# Substitutions in a nanobody against the peptidase domain of CyaB

The starting design is a 121-residue nanobody set against the C39 peptidase domain of CyaB, the cyclolysin secretion/processing ATP-binding protein of Bordetella pertussis. Every structure and binding outcome here comes from computation rather than experiment.

Target: QCASVPDSGLLCLVMLARYHGLAADPEQLRHEFAEQAFCSETIQLAARRVGLKVRRHRPAPARLPRAPLPAIALDRQGGYFVLARFEPGADQAVLIQRPGQAPARLGQAEFEALWAGELLLC

Starting design: QVQLVETGGGLVQPGGSLRLSCTASGFTFDYDFMNWVRQAPGKGLEWLSSIFGGSSTTLYADSVKGRFTISRDNAKNTLYLQMNSLQPDDTAVYFCAKLGFTRLEAFRYYWGQGTQVTVSS

Modelled complex:
């Protein structure tokens, strides 16, 4: 399921590592993990390799604003994106980041349609 | 200061080719995601391609896959976009771009002034 968008999990891990000031090279990680799909299990193993402790979580939507962000999120198409933050305000917008793309600001309904309910939290 | 300067645009006939260059400074080029995006007249930004950590990890939008090739030369801090089989719909200002995703950059998106590509008979 997670392999339907190539390298999104790997690249999200690299983005998260850089956010925390850690070095992560996607070419080295691809090589070390023998071209395995970067699904949740492989992302967690690779995170430890670069100095992050990342755990899989399925929070209820009401608990989501309390999650430690940024985090890696699974979309319904089997790819990964970064859940960067919730914007304060009445519209309850969600800031996300897909690898290589500009940040996107989503309404709550749009985010719930995108997100498969799984996070990888630091 | 992040600086990105695009060059290599111009006028080309349909079916033609161009190679764009982007010279980068002010950040650690070797480890960042570098990107090409474009803006056609009256439209928003369209992401085209990304490259990270050398030439082995690349992504392409479906609209350009097979026609455009992203590459980089880390020794020259230069990003390239080879564009083949150009069509009038490829007419746009092309920007190289970087995402600033450290805590200090707070997910800012940086791009240069752009280079115009016009595909017209």
């Amino acid at each position: 399921q997670c392999a339907s968008v190539p390298d999104s999990g790997l690249l999200c891990l690299v983005m998260l590592a850089r956010y925390h000031g850690l070095a992560a090279d996607p070419e080295q990680l691809r090589h070390e993990f023998a071209e395995q799909a970067f699904c949740s299990e492989t992302i967690q193993l690779a995170a430890r390799r670069v100095g992050l402790k990342v755990r899989r979580h399925r929070p209820a939507p009401a608990r989501l604003p309390r999650a430690p962000l940024p985090a890696i999120a699974l979309d319904r198409q089997g790819g990964y994106f970064v859940l960067a933050r919730f914007e304060p305000g009445a519209d309850q917008a969600v800031l996300i980041q897909r690898p290589g793309q500009a940040p996107a600001r989503l309404g709550q309904a749009e985010f719930e349609a995108l997100w498969a309910g799984e996070l990888l939290l630091c | 200061q992040v600086q990105l300067v695009e060059t290599g645009g111009g006028l080309v006939q349909p079916g033609g080719s161009l190679r764009l260059s982007c010279t980068a400074s002010g950040f650690t080029f070797d480890y960042d995601f570098m990107n090409w995006v474009r803006q056609a007249p009256g439209k928003g930004l369209e992401w085209l391609s990304s490259i990270f950590g050398g030439s082995s990890t690349t992504l392409y939008a479906d609209s350009v896959k097979g026609r455009f090739t992203i590459s980089r030369d880390n020794a020259k801090n230069t990003l390239y976009l080879q564009m083949n089989s150009l069509q009038p719909d490829d007419t746009a200002v092309y920007f190289c771009a970087k995402l600033g995703f450290t805590r200090l950059e707070a997910f800012r998106y940086y791009w240069g002034q752009g280079t115009q590509v016009t595909v017209s008979s």

Residues are numbered sequentially along each chain, not by an antibody scheme. In the binder's CDR1, Asp32 forms a salt bridge with target Arg18, and Phe33 lies against target Leu11 and Met15. CDR2 meets target Leu11, Val14, Pro26 and Glu27. CDR3 covers target Met15, Gln97 and Pro103, and its Phe107 rests on target Tyr19, Pro70 and Ala84. The binder's framework Trp47 contacts the target loop at Gly100 and Gln101.

## 1. S56G and Y109V

This variant, assessed against the target, gives essentially no change in predicted affinity. Binder Gly56 gives up the serine's hydrogen bond and packing with target Glu27, but binder Thr57 now bonds to that glutamate. Binder Val109 keeps the tyrosine's contact with target Pro103 and adds Leu95. Losses and gains appear to cancel, and the starting design is retained.

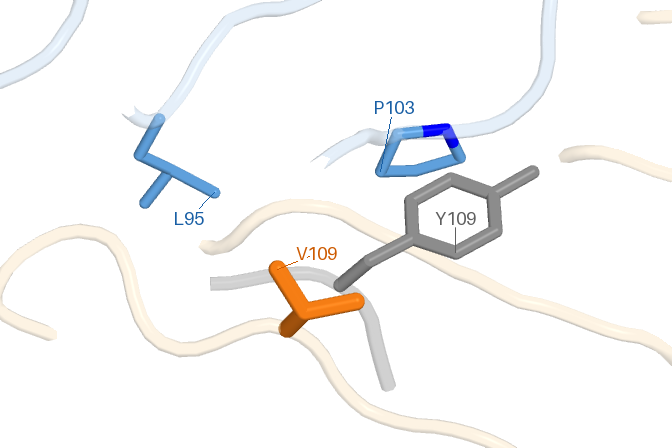
Y109V near target Leu95 and Pro103, with the old binder laid onto the new pose, the old side chain gray, the new one orange and target residues blue. The close-ups each come from a single predicted structure, whose polar contacts are dashed; a bond that most other predictions lack is treated as absent in the text.

## 2. T102Q and F107I

The T102Q/F107I variant shows far poorer predicted binding. Beforehand, binder Thr102 only grazes target Tyr19, while binder Phe107 sits against Tyr19, Pro70 and Ala84. The variant has no reliable pose. Isoleucine may cover this hydrophobic patch less well than a flat ring, although the glutamine could also be responsible. Neither substitution is kept.

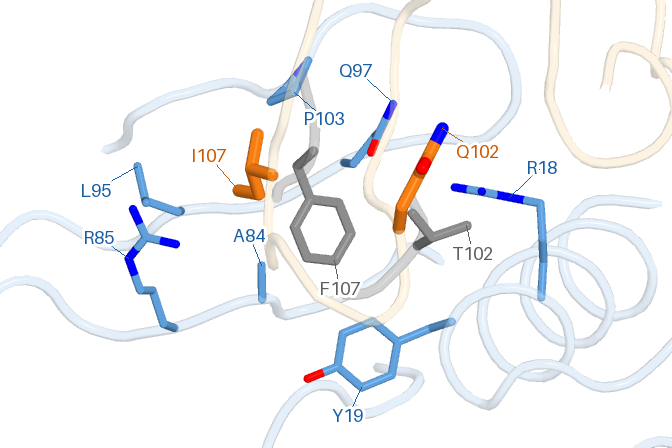
F107I and T102Q, with target residues including Tyr19, Ala84 and Arg85.

## 3. F52I and S56G

Consider F52I with S56G. Relative to the best design so far, predicted affinity is neither clearly raised nor lowered. Binder Phe52 rests on target Val14 and Pro26, whereas Ile52 only skims that surface, and binder Gly56 lets go of target Glu27. Target Arg18 loses its salt bridge with binder Asp32 but gains a hydrogen bond to the backbone of binder Gly53. The exchange looks even, and the starting design stays.

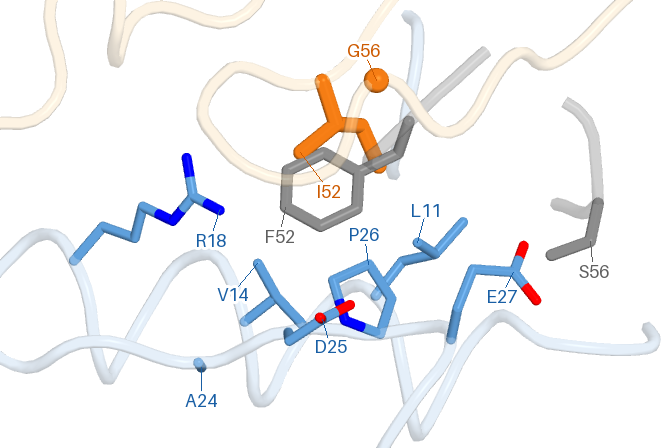
F52I and S56G, with target residues including Val14, Arg18, Pro26 and Glu27.

## 4. F52I and T102S

If the binder acquires F52I and T102S, the complex is predicted to be slightly more stable. Binder Ile52 now sits against target Leu11 and Pro26, and binder Ser102, like the threonine, only brushes target Tyr19. Target Arg18 again trades binder Asp32 for the Gly53 backbone. Both Ile52 variants show this trade, suggesting that the smaller side chain lets CDR2 settle differently, but the gain cannot be assigned to either substitution. Both are carried forward.

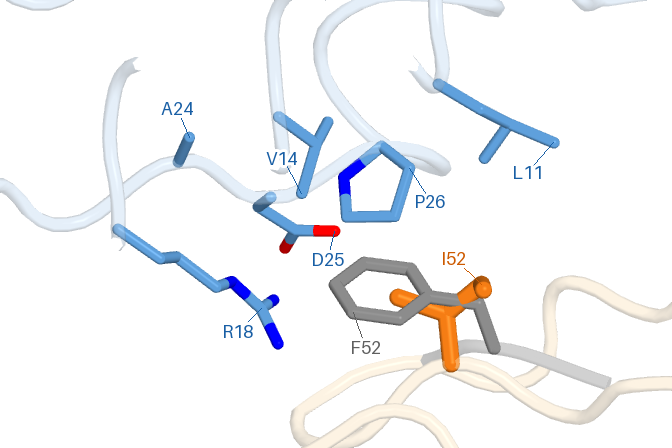
F52I, with target residues including Leu11, Val14, Arg18 and Pro26.

## 5. Y31Q, S50Q and L99E

Assessed against the target, this variant gives a loss in predicted affinity. In the best design so far, binder Tyr31 leans on target Arg18 and bonds to it through the backbone, binder Ser50 just reaches target Gly100, and binder Leu99 contacts target Gln97. The variant cannot be placed with confidence. Burying a charge in place of leucine is one possible cost, but the substitutions are not separated, and all are discarded.

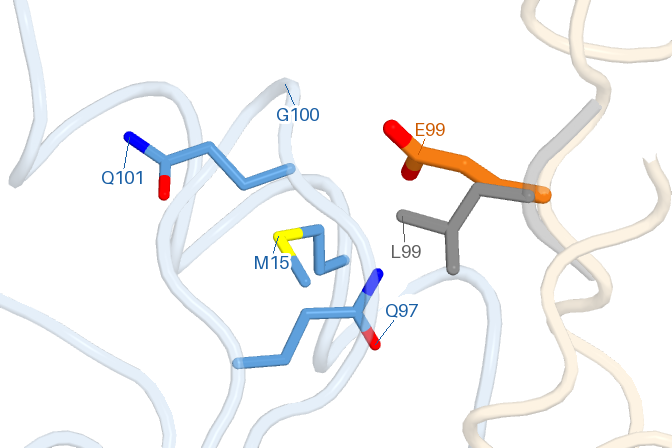
L99E, with target Met15, Gln97, Gly100 and Gln101.

## 6. R103E

The R103E variant shows poorer predicted binding. Binder Glu103 still lies against target Tyr19 but lacks the arginine's hydrogen bond to target His20. The bond between binder Gly53 and target Arg18 also disappears, and new contacts elsewhere evidently do not compensate. A shorter, negatively charged side chain seems less suited to this site, so Arg103 stays.

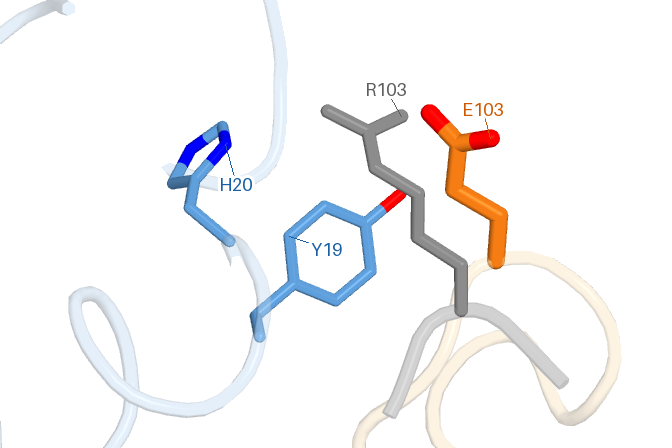
R103E, with target Tyr19 and His20.

## 7. Y31D and F101L

Consider Y31D with F101L. Relative to the best design so far, predicted affinity is greatly raised. Binder Asp31 keeps the backbone hydrogen bond to target Arg18 without the tyrosine's packing, and binder Leu101 contacts target Met15 and Arg18 as the phenylalanine does. Binder Leu99 and Phe107 now reach target Met15 too.

The smaller leucine may let CDR3 close around the methionine, and the aspartate may complement the arginine's charge. Their contributions cannot be told apart, and both are carried forward.

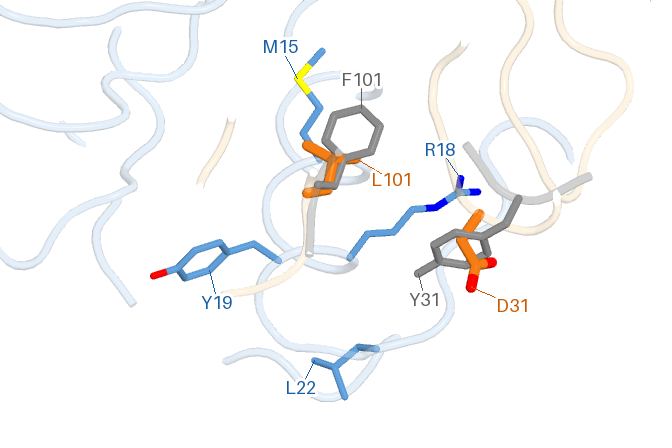
F101L and Y31D, with target Met15, Arg18, Tyr19 and Leu22.

## 8. S56G and R103P

If the binder acquires S56G and R103P, the complex is expected to be less stable. Binder Gly56 loses only a marginal contact with target Glu27. Binder Pro103 stays against target Tyr19 but makes no hydrogen bond to His20, and binder Phe33 loses its packing with target Val14 and Met15. Proline may distort CDR3 by restricting its backbone, though its effect is not isolated. The pair is dropped.

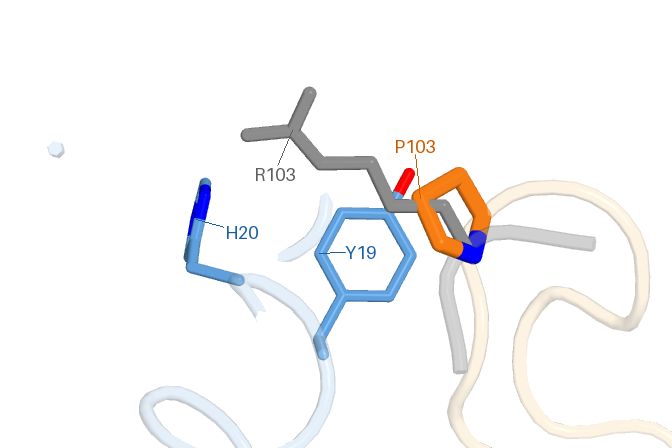
R103P, with target Tyr19 and His20.

## 9. T57H and F107Y

Against the target, this variant gives a large loss in predicted affinity. Before the change, binder Thr57 hydrogen-bonds to target Glu27, and binder Phe107 nestles among target Met15, Tyr19, Pro70, Val82 and Ala84. No dependable pose emerges afterward. A hydroxyl may be hard to accommodate in that largely nonpolar site, or histidine may crowd CDR2. Neither is adopted.

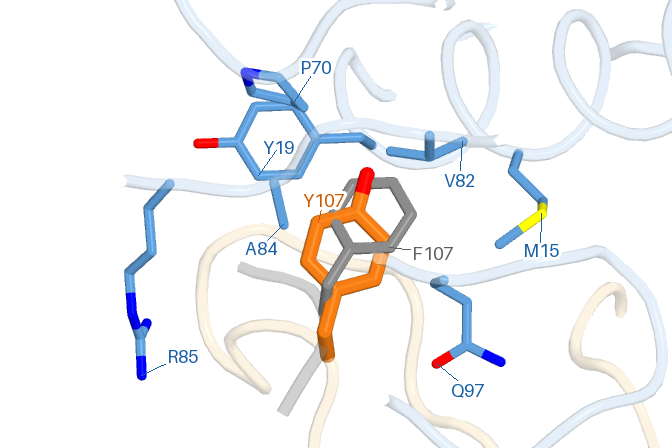
F107Y, with target residues including Met15, Tyr19, Pro70, Val82 and Ala84.

## 10. F29I, D30G and D32A

The F29I/D30G/D32A variant shows slightly better predicted binding. Binder positions 29 and 30 make no lasting contact with the target before or after, and binder Ala32 loses the aspartate's faint contact with target Arg18. Binder Thr57 replaces Ser55 against target Pro26, while binder Asp31 loses its backbone bond to target Arg18. These contacts do not explain the small gain. All three substitutions are kept.

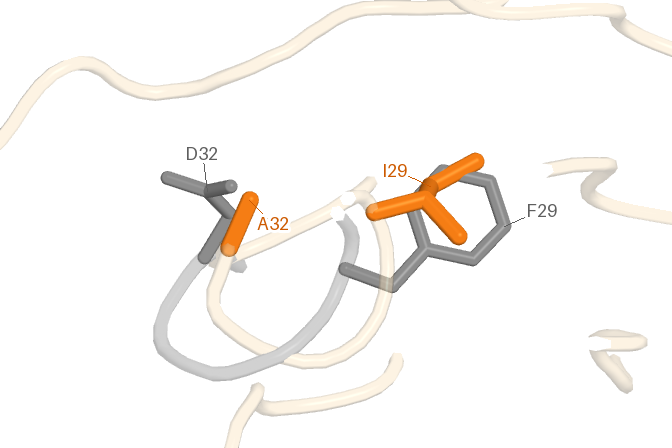
D32A and F29I, with no target residue near enough to draw.

## 11. L99Q and R103F

Consider L99Q with R103F. Relative to the best design so far, predicted affinity is sharply lowered. The change removes binder Leu99, which contacts target Gln97, and binder Arg103, which lies on target Tyr19 and bonds to His20. The resulting pose is too uncertain to interpret. Both variants with a polar residue at binder position 99 fare poorly, hinting at a hydrophobic preference, but each carries other substitutions. The pair is discarded.

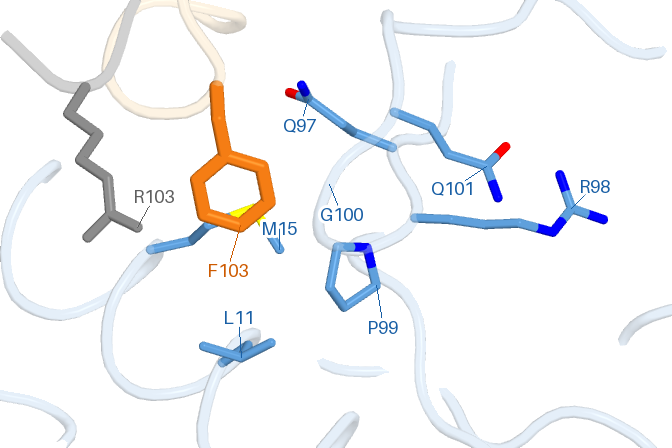
R103F, with the old binder laid onto the new pose and target residues including Leu11, Met15 and Gln97.

## 12. R103V and Y109W

With R103V and Y109W, the complex is predicted to be about as stable as before. Binder Val103 keeps contact with target Tyr19 but loses the bond to His20. Binder Trp109 preserves the tyrosine's hydrogen bond to target Gln97 and its packing with Gln97 and Pro103, and extends to target Gln101 and Ala102. The larger ring may offset the lost bond. The best design so far is unchanged.

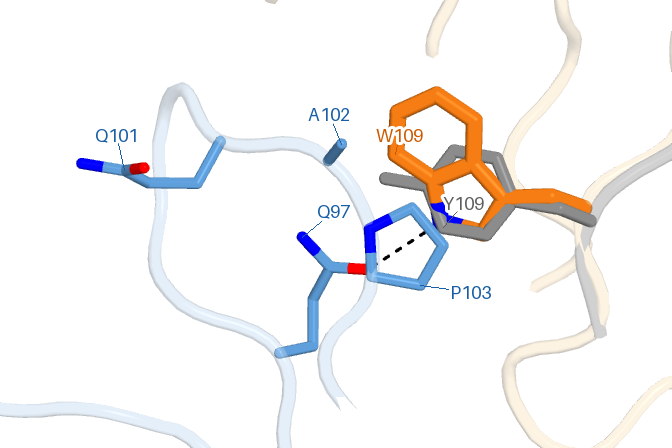
Y109W, with target Gln97, Gln101, Ala102 and Pro103.

## 13. F33W

Variant F33W, assessed against the target, gives a gain in predicted affinity. By this stage binder Phe33 makes only glancing contact with target Met15, whereas Trp33 lies across target Leu11, Val14 and Met15. The larger indole probably spans a hydrophobic helix face that the phenyl ring scarcely reaches. As the only substitution, it accounts for the gain and is carried forward.

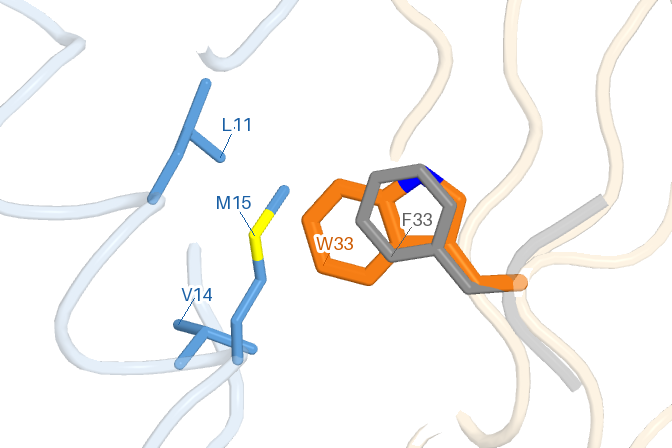
F33W, with target Leu11, Val14 and Met15.

## 14. Y109S

The Y109S variant shows poorer predicted binding. Binder Tyr109 bonds to target Gln97 and rests against it and Pro103, while Ser109 only brushes target Ala102 and Pro103. The pose shifts: binder Asn35 gains hydrogen bonds to the target backbone at Gly100 and Ala102, but binder Trp33 leaves target Leu11 and binder Ile52 leaves target Pro26. Serine seems too small to brace this side of the interface and is not kept.

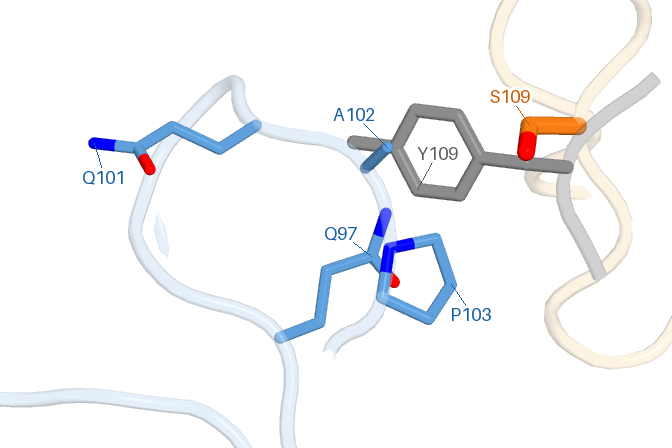
Y109S, with target Gln97, Gln101, Ala102 and Pro103.

## 15. T57I and L101R

Consider T57I with L101R. Relative to the best design so far, predicted affinity is greatly lowered. Beforehand, binder Thr57 contacts target Pro26, and binder Leu101 lies against target Met15 and Arg18 while sharing a backbone hydrogen bond with target Tyr19. The variant yields no trustworthy pose. A new positive charge beside target Arg18 is a plausible cause, although T57I may contribute. Both substitutions are dropped.

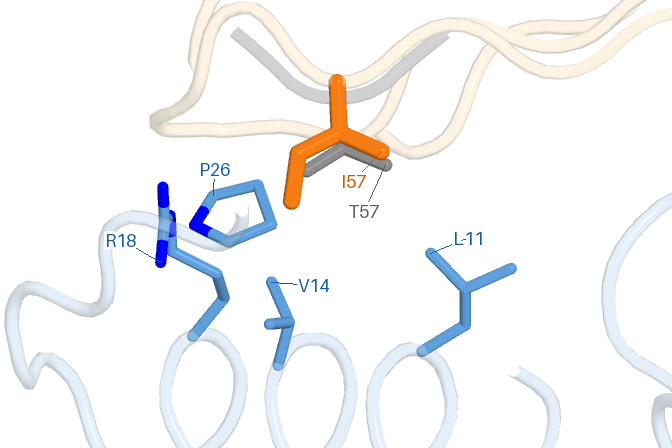
T57I, with the old binder laid onto the new pose and target Leu11, Val14, Arg18 and Pro26.

## 16. Y109V

If the binder acquires Y109V, the complex is expected to be slightly less stable. Binder Val109 stays against target Pro103 but loses the hydrogen bond and packing with target Gln97, which binder Phe107 now contacts. Valine appears to preserve part of the tyrosine's role, consistent with the neutral result of variant 1. Tyr109 is retained.

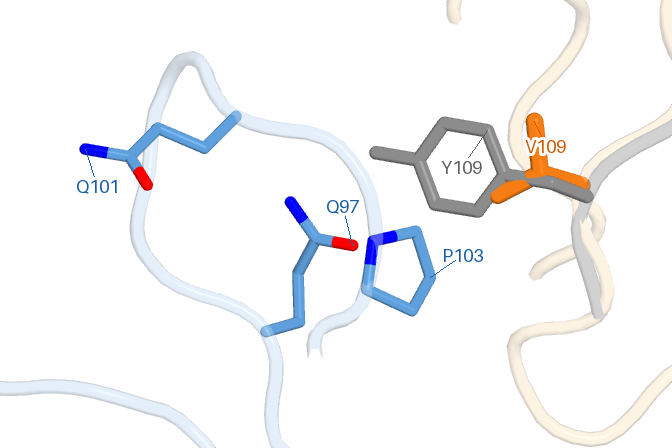
Y109V, with target Gln97, Gln101 and Pro103.

## The best design and what the target favors

The best design overall is variant 13, which carries F29I, D30G, Y31D, D32A, F33W, F52I, F101L and T102S. Its interface is modelled with confidence, and its predicted binding is far better than that of the starting design.

Final design: QVQLVETGGGLVQPGGSLRLSCTASGFTIGDAWMNWVRQAPGKGLEWLSSIIGGSSTTLYADSVKGRFTISRDNAKNTLYLQMNSLQPDDTAVYFCAKLGLSRLEAFRYYWGQGTQVTVSS

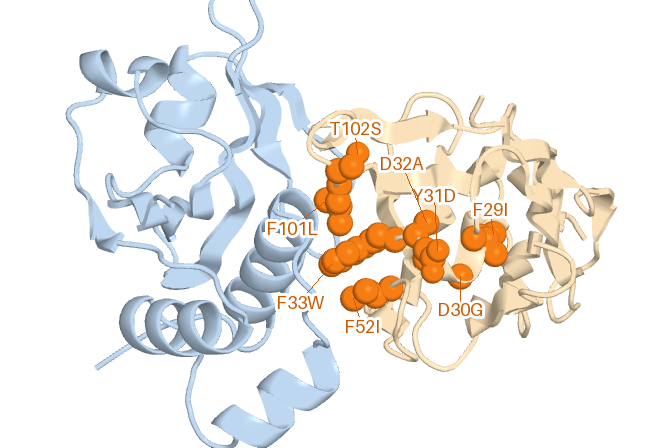
The final complex, with the target pale blue, the binder pale orange and side chains that differ from the start as orange spheres.

The predictions favor hydrophobic coverage of the target helix running through Leu11, Val14, Met15 and Tyr19. Tryptophan at binder position 33 has the clearest support. Binder Leu99, Leu101 and Phe107 join it around target Met15, although the evidence for each comes from combined substitutions. Around this core, the predictions favor side chains that both pack and hydrogen-bond: binder Arg103 against target Tyr19 and His20, and a large aromatic at binder position 109 against target Gln97 and Pro103.

They disfavor glutamate at binder position 103 and small residues at 109, serine more than valine. With less certainty, they also argue against polar residues at 99, a positive charge at 101, proline or phenylalanine at 103, and isoleucine or tyrosine in place of Phe107.